# Varying a nanobody against dTDP-4-dehydrorhamnose 3,5-epimerase

The target was bacterial dTDP-4-dehydrorhamnose 3,5-epimerase.

Target sequence: MQVIDQAIPAVKLVIPKRHGDARGWFSETYRADILAAHGVEDRFIQDNQSFSAQQGTVRGLHFQRHPFAQAKLIRVLAGAILDVAVDLRRDSPTYGRHVAVRLDASDGHQLYVPIGFGHGFCTLEPDTMVAYKVAGGVYSPEHDGNLLWNDPDLGIDWPVTEAEAQLSEKDKVAPRFADLPPLF

Starting nanobody sequence, with each chain numbered sequentially as shown: QVQLVESGGALVQPGGSLRLSCAASGFTVTEGYMRWYRQAPGKEREWVATIVAKYRFIAYEDSVKGRFTISRDDARNTVYLQMNSLKPEDTAVYYCAKSDTGTSLYGPGTSWGQGTQVTVSS

Structure prediction before any mutation:
């Protein structure tokens, strides 16, 4: 298992080994000991999964406020996504910057998104299934927060315009980055 | 300088097929966000299809899904729109567009072709 710092070093690309033979492959998709050696010491306590029928489905950007702030480890079980993490840590030198990474089922790459980041993705294939582990707070609707996915101040290069995207109504009308209170 | 030249528009009967071409120069089609738009008489320009090489992403507007296919030929630096099972409501000027970002068509890196007329009537 390799762990590679992204342009925002707190965000990590995780590359599990695949042990292959004529039947297919086997992979250890989560190793807490290896992740801890790379500074990922979160205790993952909840697993989530989503299914999106259409390509161009956008989910996000989402976070939870303290004390239910979340870290996530994202992988794709079927299909592909552009996975995005936005730095919301007010004192960070990379505040308002982002990482965008293609994740797909064929390579098995994962993205670690730490506490203090907004998270979202856009599906690149139909019938895309995403699984992610959650650390920190469990799902708490009272602490749920949103950030506008296509805010020009973020400059995220999504593959779709708003007209092309499949979005929830909540994600269409999320707050602008400039209007966020201090969160992290 | 970026240029986009559409061709292949014609008069065709309902149920017919056409293939539109968009020849690009001044950039490579793999570097841009490539789209087809169309504008019927008296209507707003509407999105038809998108191809983004860097994400291996293709999408279609619902009314053309299953009938139209967007593709590219990187060696010829050309984007195509194969249109099958054509209907009178497909009658429009078809435009090729390039942008530098996926989320905006109105930025400084956006370019439009001159359009090619498609007419579907008996």

Nothing was measured in the lab: every structure and outcome was a computational prediction.

## 1. Y55W+R56E

On this prediction, Y55W+R56E would make binding stronger than in the starting design. In the binder's CDR2 loop, W55 kept the tyrosine's packing against target L82, L124 and P159 and its hydrogen bonds to R102 and D157. Binder R56 had paired with target D104 but sat beside the positively charged R102, whereas E56 formed a salt bridge with R102. Turning repulsion into attraction plausibly helped, although the larger ring may also have contributed. This variant became the baseline.

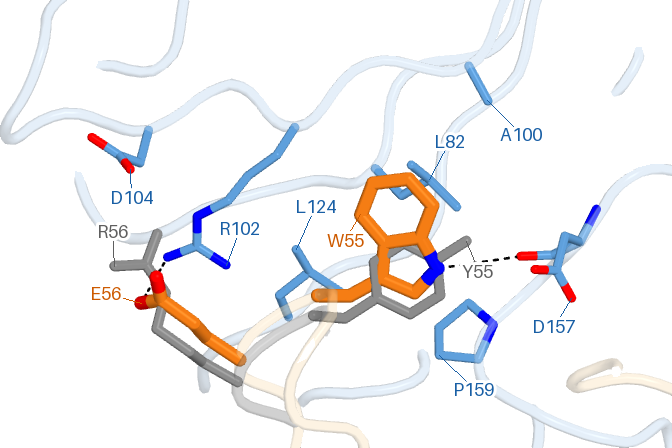
Y55W+R56E, with old side chains gray, new ones orange and target residues, including L82, R102, D104 and P159, blue. The close-ups each come from a single predicted structure, whose polar contacts are dashed; the text counts only contacts that most of the models share.

## 2. R35G+F57I

R35G+F57I was predicted to be strongly unfavorable for binding the target. In the baseline, R35 in CDR1 formed a salt bridge with target E164, and F57 in CDR2 lay against target Q55, G56, L124, P159 and V160. The variant could not be placed reliably, so the lost charge, the lost ring or both could have been responsible. It was dropped.

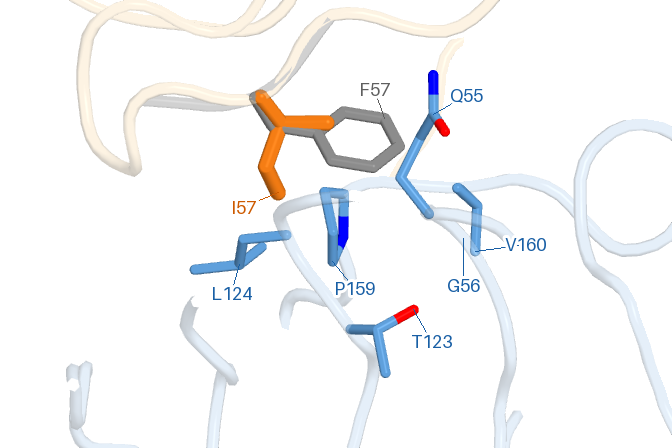
F57I laid onto the earlier pose, near target Q55, L124, P159 and V160.

## 3. R35K+V52T

R35K+V52T likely made the nanobody a far looser binder than the baseline. Lysine kept the positive charge but lacked the broad hydrogen-bonding group that arginine had offered target E164. Threonine added a hydroxyl in CDR2, where V52 had grazed target P159. No dependable arrangement emerged to show which mattered, and the baseline stood.

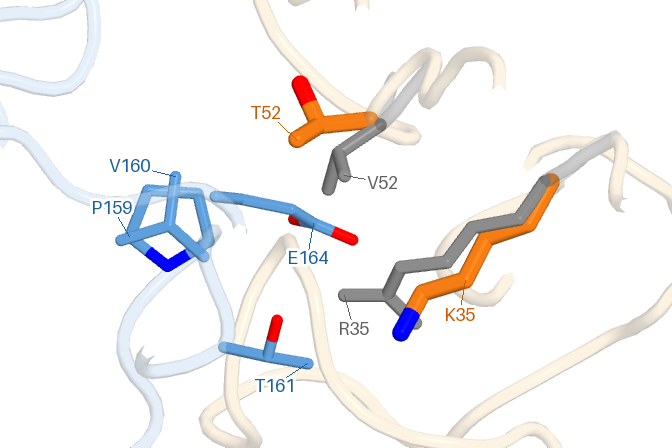
R35K+V52T laid onto the earlier pose, near target P159 and E164.

## 4. R35Y+I58L

The R35Y+I58L variant was expected to bind much more weakly than the baseline and was discarded. Its position on the target was uncertain. Binder I58, in CDR2, had bonded to target Q55 through its backbone, which leucine could in principle also do. Tyrosine could not replace the salt bridge to target E164, making it the likelier, though unproven, cause.

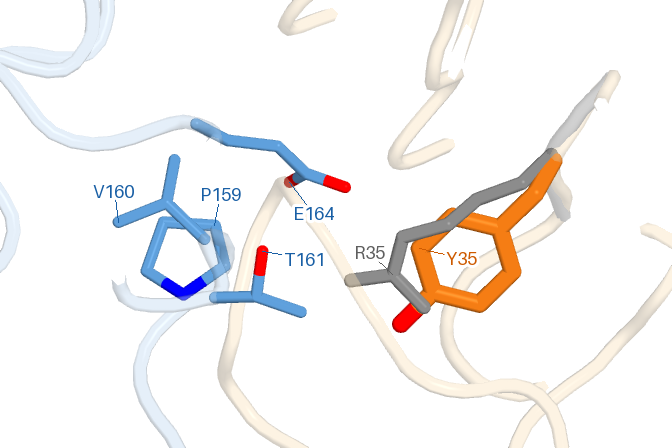
R35Y laid onto the earlier pose, beside target T161 and E164.

## 5. T103I

The model suggested that T103I enhanced recognition of the target. In CDR3, T103 had rested against target W158, yet I103 made no consistent contact. Elsewhere, binder V52 settled against target P159. The gain belonged to this single replacement, but may have come indirectly, through a small shift in how the binder sat. T103I joined the baseline.

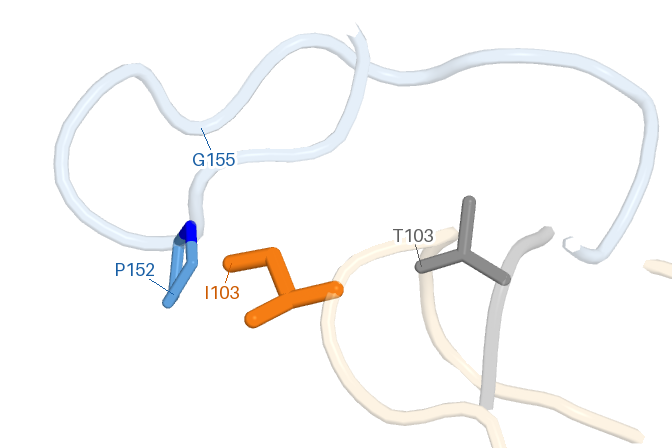
T103I near target P152 and G155, with the old binder laid onto the new pose.

## 6. F57N

For the F57N variant, predicted binding strength shrank sharply, and no convincing complex formed. A small polar amide replaced the CDR2 ring that had covered target L124, P159 and V160 and reached Q55 and G56. As the only replacement, it gave direct evidence for the importance of F57, probably as a cover for this largely nonpolar patch. The baseline kept phenylalanine.

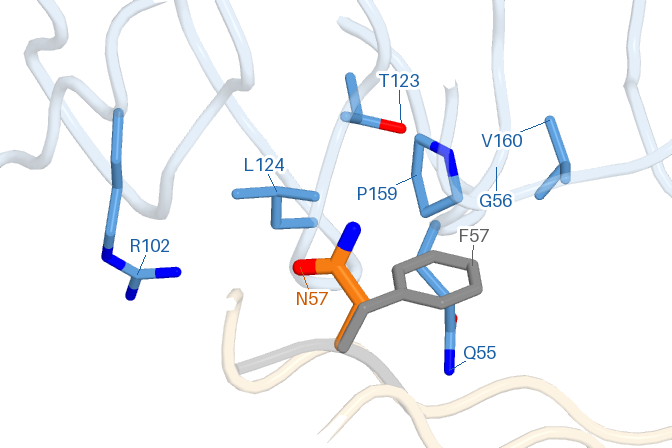
F57N laid onto the earlier pose, among target Q55, G56, L124, P159 and V160.

## 7. W55Y+L105P

On this prediction, W55Y+L105P would make binding far weaker, so neither replacement was kept. Binder W55 had nestled against target L82, L124 and P159, while L105 in CDR3 only brushed target T161. The variant had no reliable placement. Since tyrosine had made the same contacts in the starting design, proline's restriction of the CDR3 backbone was a reasonable suspect, though the smaller ring could also have mattered.

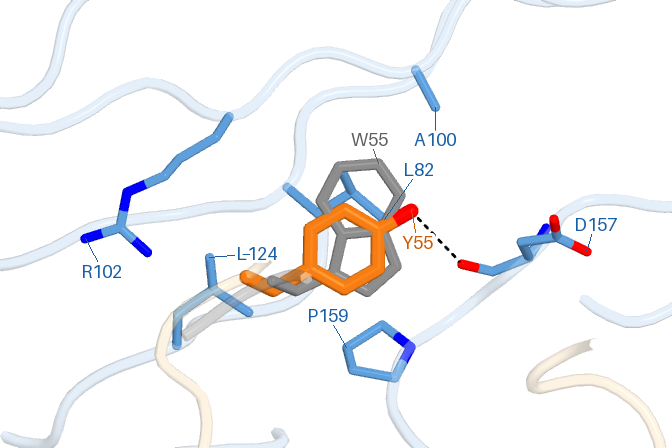
W55Y beside target L82, R102, L124 and P159.

## 8. Y33R+T101D

Y33R+T101D was computed to be unfavorable for binding and was set aside. In the baseline, Y33 in CDR1 hydrogen-bonded to the side chain and backbone of target D157 and leaned on D157 and P159. R33 offered only a salt bridge to D157. In CDR3, D101 lost threonine's light touch on that aspartate, and G102 lost its backbone bond to it. The new charge pair apparently did not repay these losses, and target D157 may also have repelled the added acid.

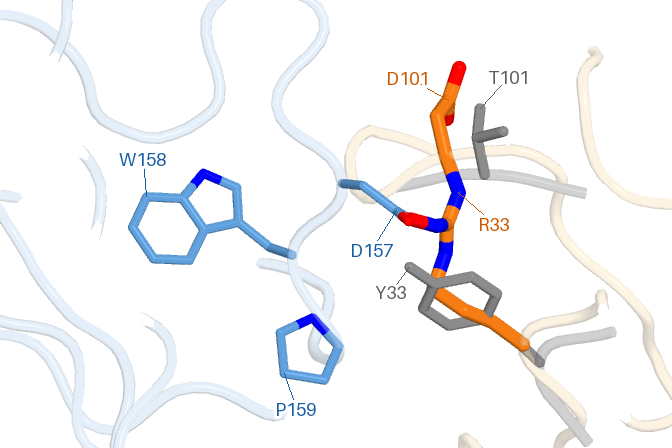
Y33R+T101D near target D157, W158 and P159.

## 9. R35L+E56D

R35L+E56D gave what was predicted to be a much looser binder, and the baseline stayed. Leucine removed the charge facing target E164, while aspartate shortened the acidic side chain that had reached target R102. Either salt bridge could therefore have failed, but the modelled complex was too uncertain to tell.

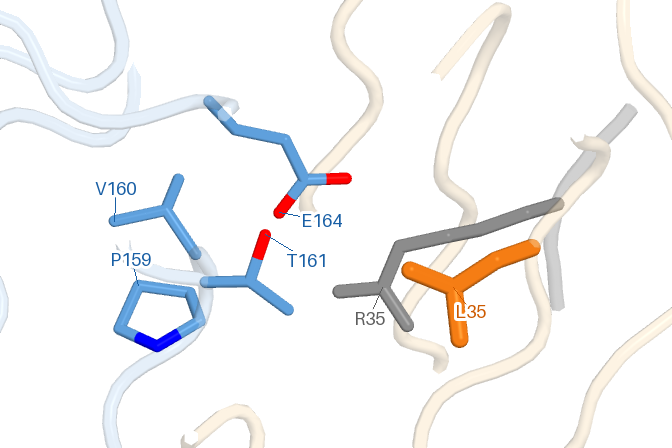
R35L near target P159, T161 and E164.

## 10. V52L+K54Y

The V52L+K54Y variant was expected to bind far more weakly than the baseline and was not retained. In CDR2, V52 had fitted against target P159, and K54 had formed a salt bridge with target D157. Leucine may have crowded the proline, and tyrosine gave up the positive charge. Without a trustworthy structure, the cause remained open.

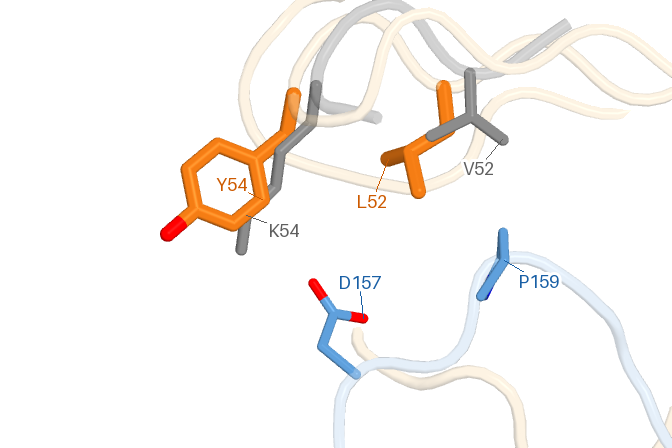
V52L+K54Y beside target D157 and P159.

## 11. Y33N+W55M

The model suggested that Y33N+W55M severely hindered recognition, leaving no clear binding arrangement. Both binder rings had lain against target P159 and hydrogen-bonded to D157. Asparagine had less reach than tyrosine, and methionine lacked tryptophan's flat surface and ring NH, so packing and hydrogen bonding may have suffered together. Both rings stayed in the baseline.

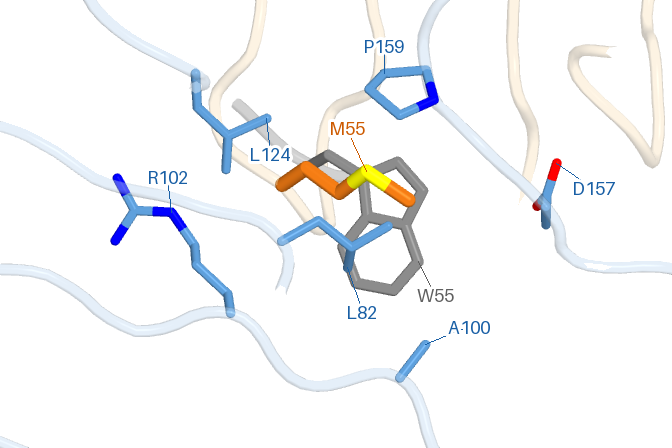
W55M among target L82, L124, D157 and P159.

## 12. V52L+I103S

For V52L+I103S, computed binding strength fell steeply, and the variant was dropped. It could not be positioned with confidence. Leucine again added bulk where binder V52 met target P159, while serine replaced a CDR3 residue with no lasting contact. This second loss involving V52L hinted at limited room, although leucine was never tested alone.

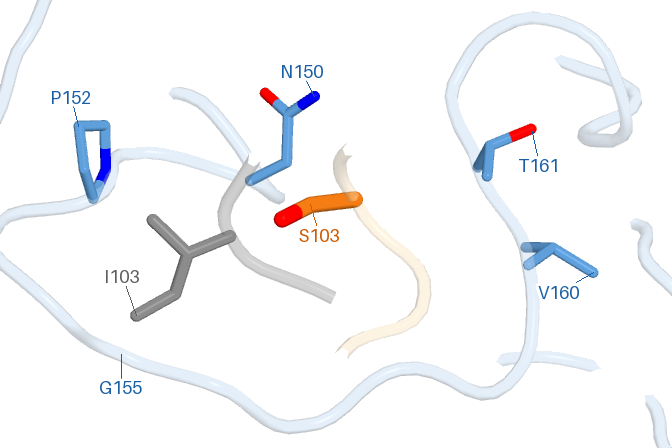
I103S laid onto the earlier pose, near target N150, P152 and G155.

## 13. A59T+G102A

On this prediction, A59T+G102A would make binding weaker, so the baseline held. In CDR2, T59 skimmed target Q55, as alanine had, and also E164. In CDR3, A102 pressed against target V160 and T161 but lost glycine's backbone bond to D157, and binder V52 lost its packing against target P159. The added methyl may have displaced the loop, trading useful contacts for poorer ones.

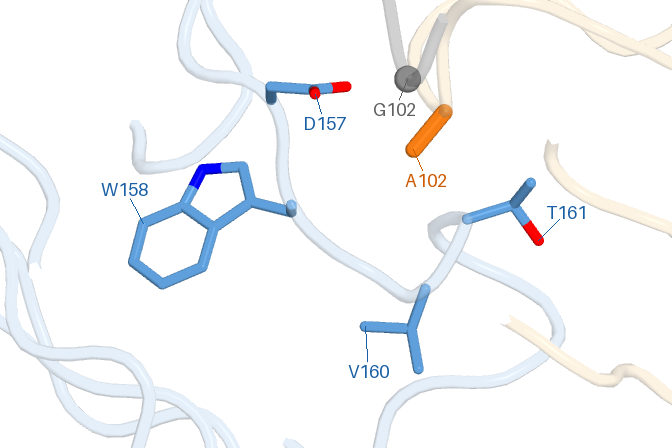
G102A near target D157, V160 and T161.

## 14. F57L+L105V

F57L+L105V was modelled as highly unfavorable for binding and was not carried forward. No credible complex emerged. Leucine kept binder position 57 nonpolar but lacked the flat ring that had spread across target G56, L124 and P159. Binder L105 had only marginal contact with target T161, so the missing ring seemed the more probable cause.

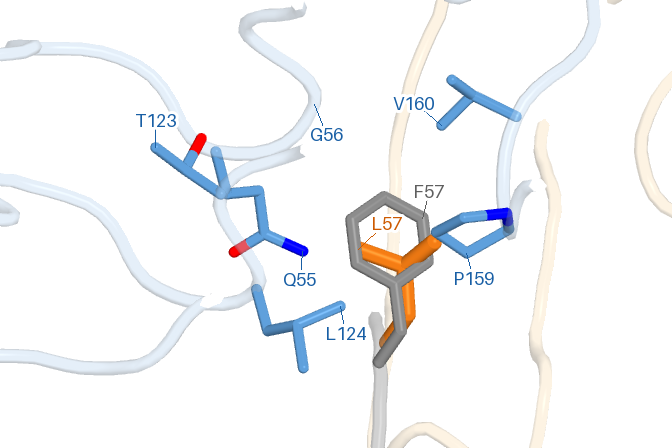
F57L among target Q55, G56, L124 and P159.

## 15. Y33I+R35S

Y33I+R35S likely produced a far looser binder than the baseline, which remained in place. Isoleucine lacked the hydroxyl that Y33 could offer target D157, and serine had neither arginine's charge nor its reach toward target E164. CDR1 may thus have lost its hold on both acids, although the prediction gave no firm geometry.

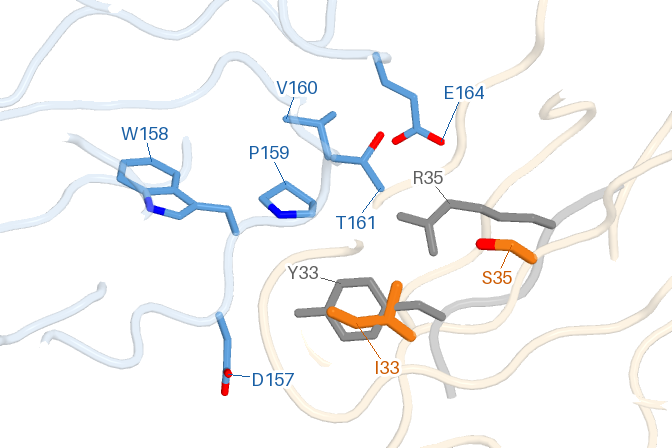
Y33I+R35S near target D157, P159 and E164.

## 16. R35N+T50I

The R35N+T50I variant was expected to bind much more weakly and was discarded. Binder R35 and T50, the latter in CDR2, had converged on target E164 through a salt bridge and a hydrogen bond. A neutral amide and a nonpolar side chain would probably serve that carboxylate poorly, but no reliable complex was available to confirm this.

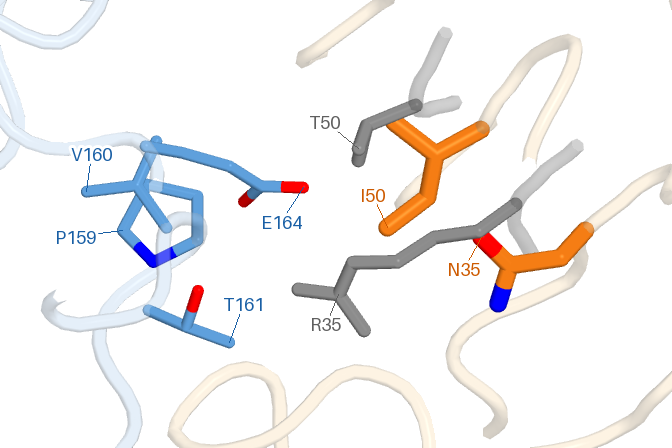
R35N+T50I beside target V160, T161 and E164.

## 17. E56N+L105D

The model suggested that E56N+L105D hindered recognition, and the baseline was unchanged. Binder N56 lost the salt bridge to target R102 and only grazed R102 and L124. Binder D105 gained packing and a hydrogen bond with target T161, but brought negative charge close to E164. Lost attraction and new repulsion plausibly outweighed the added bond.

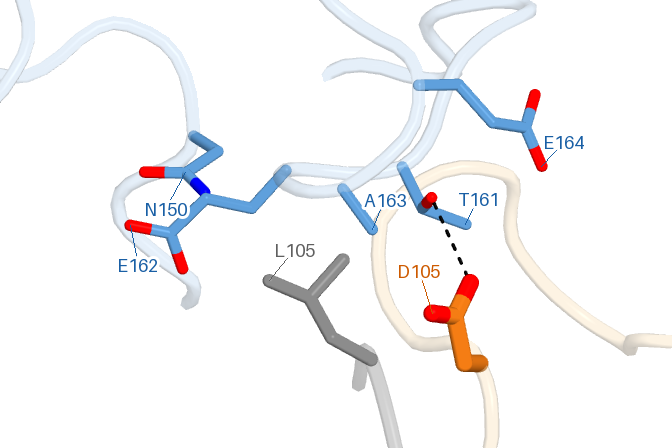
L105D near target T161, E162 and E164.

## 18. T30S+L105V

For the T30S+L105V variant, predicted binding strength grew, and it became the baseline. Position 30 in CDR1 had no stable target contact before or after, and V105 gave up leucine's faint contact with target T161. Binder Y33 lost its packing against target P159 and its bond to the D157 backbone, while binder G102 also lost its bond to D157. These contacts did not explain the gain. Valine's acceptance here did, however, strengthen the case against F57L in variant 14.

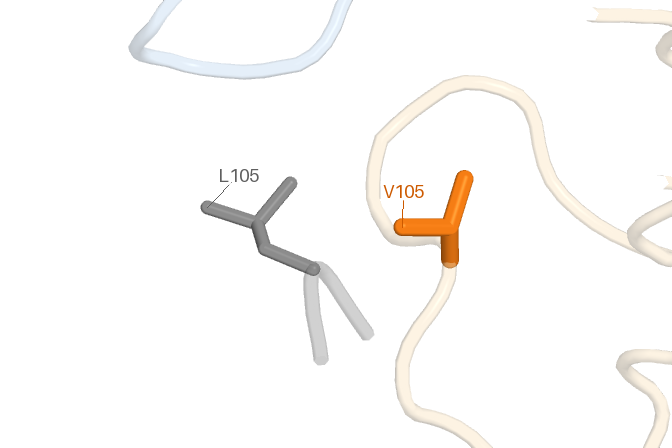
L105V, with the old binder laid onto the new pose and no target residue close enough to draw.

## The final design and what the target favored

The best design carried T30S+Y55W+R56E+T103I+L105V. It was predicted to bind far better than the start, with moderate confidence in its interface.

Final sequence: QVQLVESGGALVQPGGSLRLSCAASGFTVSEGYMRWYRQAPGKEREWVATIVAKWEFIAYEDSVKGRFTISRDDARNTVYLQMNSLKPEDTAVYYCAKSDTGISVYGPGTSWGQGTQVTVSS

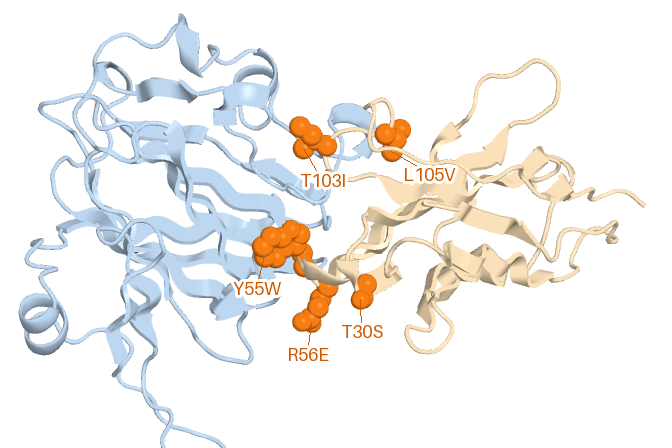
The final complex, with the target pale blue, the binder pale orange and side chains that differ from the start as orange spheres.

The predictions favored an aromatic core in CDR2. Binder W55 and F57 covered the target surface formed by L82, L124, P159 and V160, with the compact V52 also against P159.

Around that core, they favored complementary polar groups: binder R35 and T50 at target E164, binder Y33 and K54 at target D157, and binder E56 at target R102. In the final CDR3, G102 bonded backbone to backbone with target T161, and the nonpolar I103 lay against target N150 and W158. Framework residues W47 and K65 added contacts with target E164 and Q54, respectively.

The predictions argued most directly against removing the binder's F57 ring. Every variant replacing R35 also fared far worse, even with lysine, though each carried a second replacement. Paired replacements likewise cautioned against extra bulk at binder positions 52 and 102, losing the ring at 33 or the glutamate at 56, and placing an acid near target E164.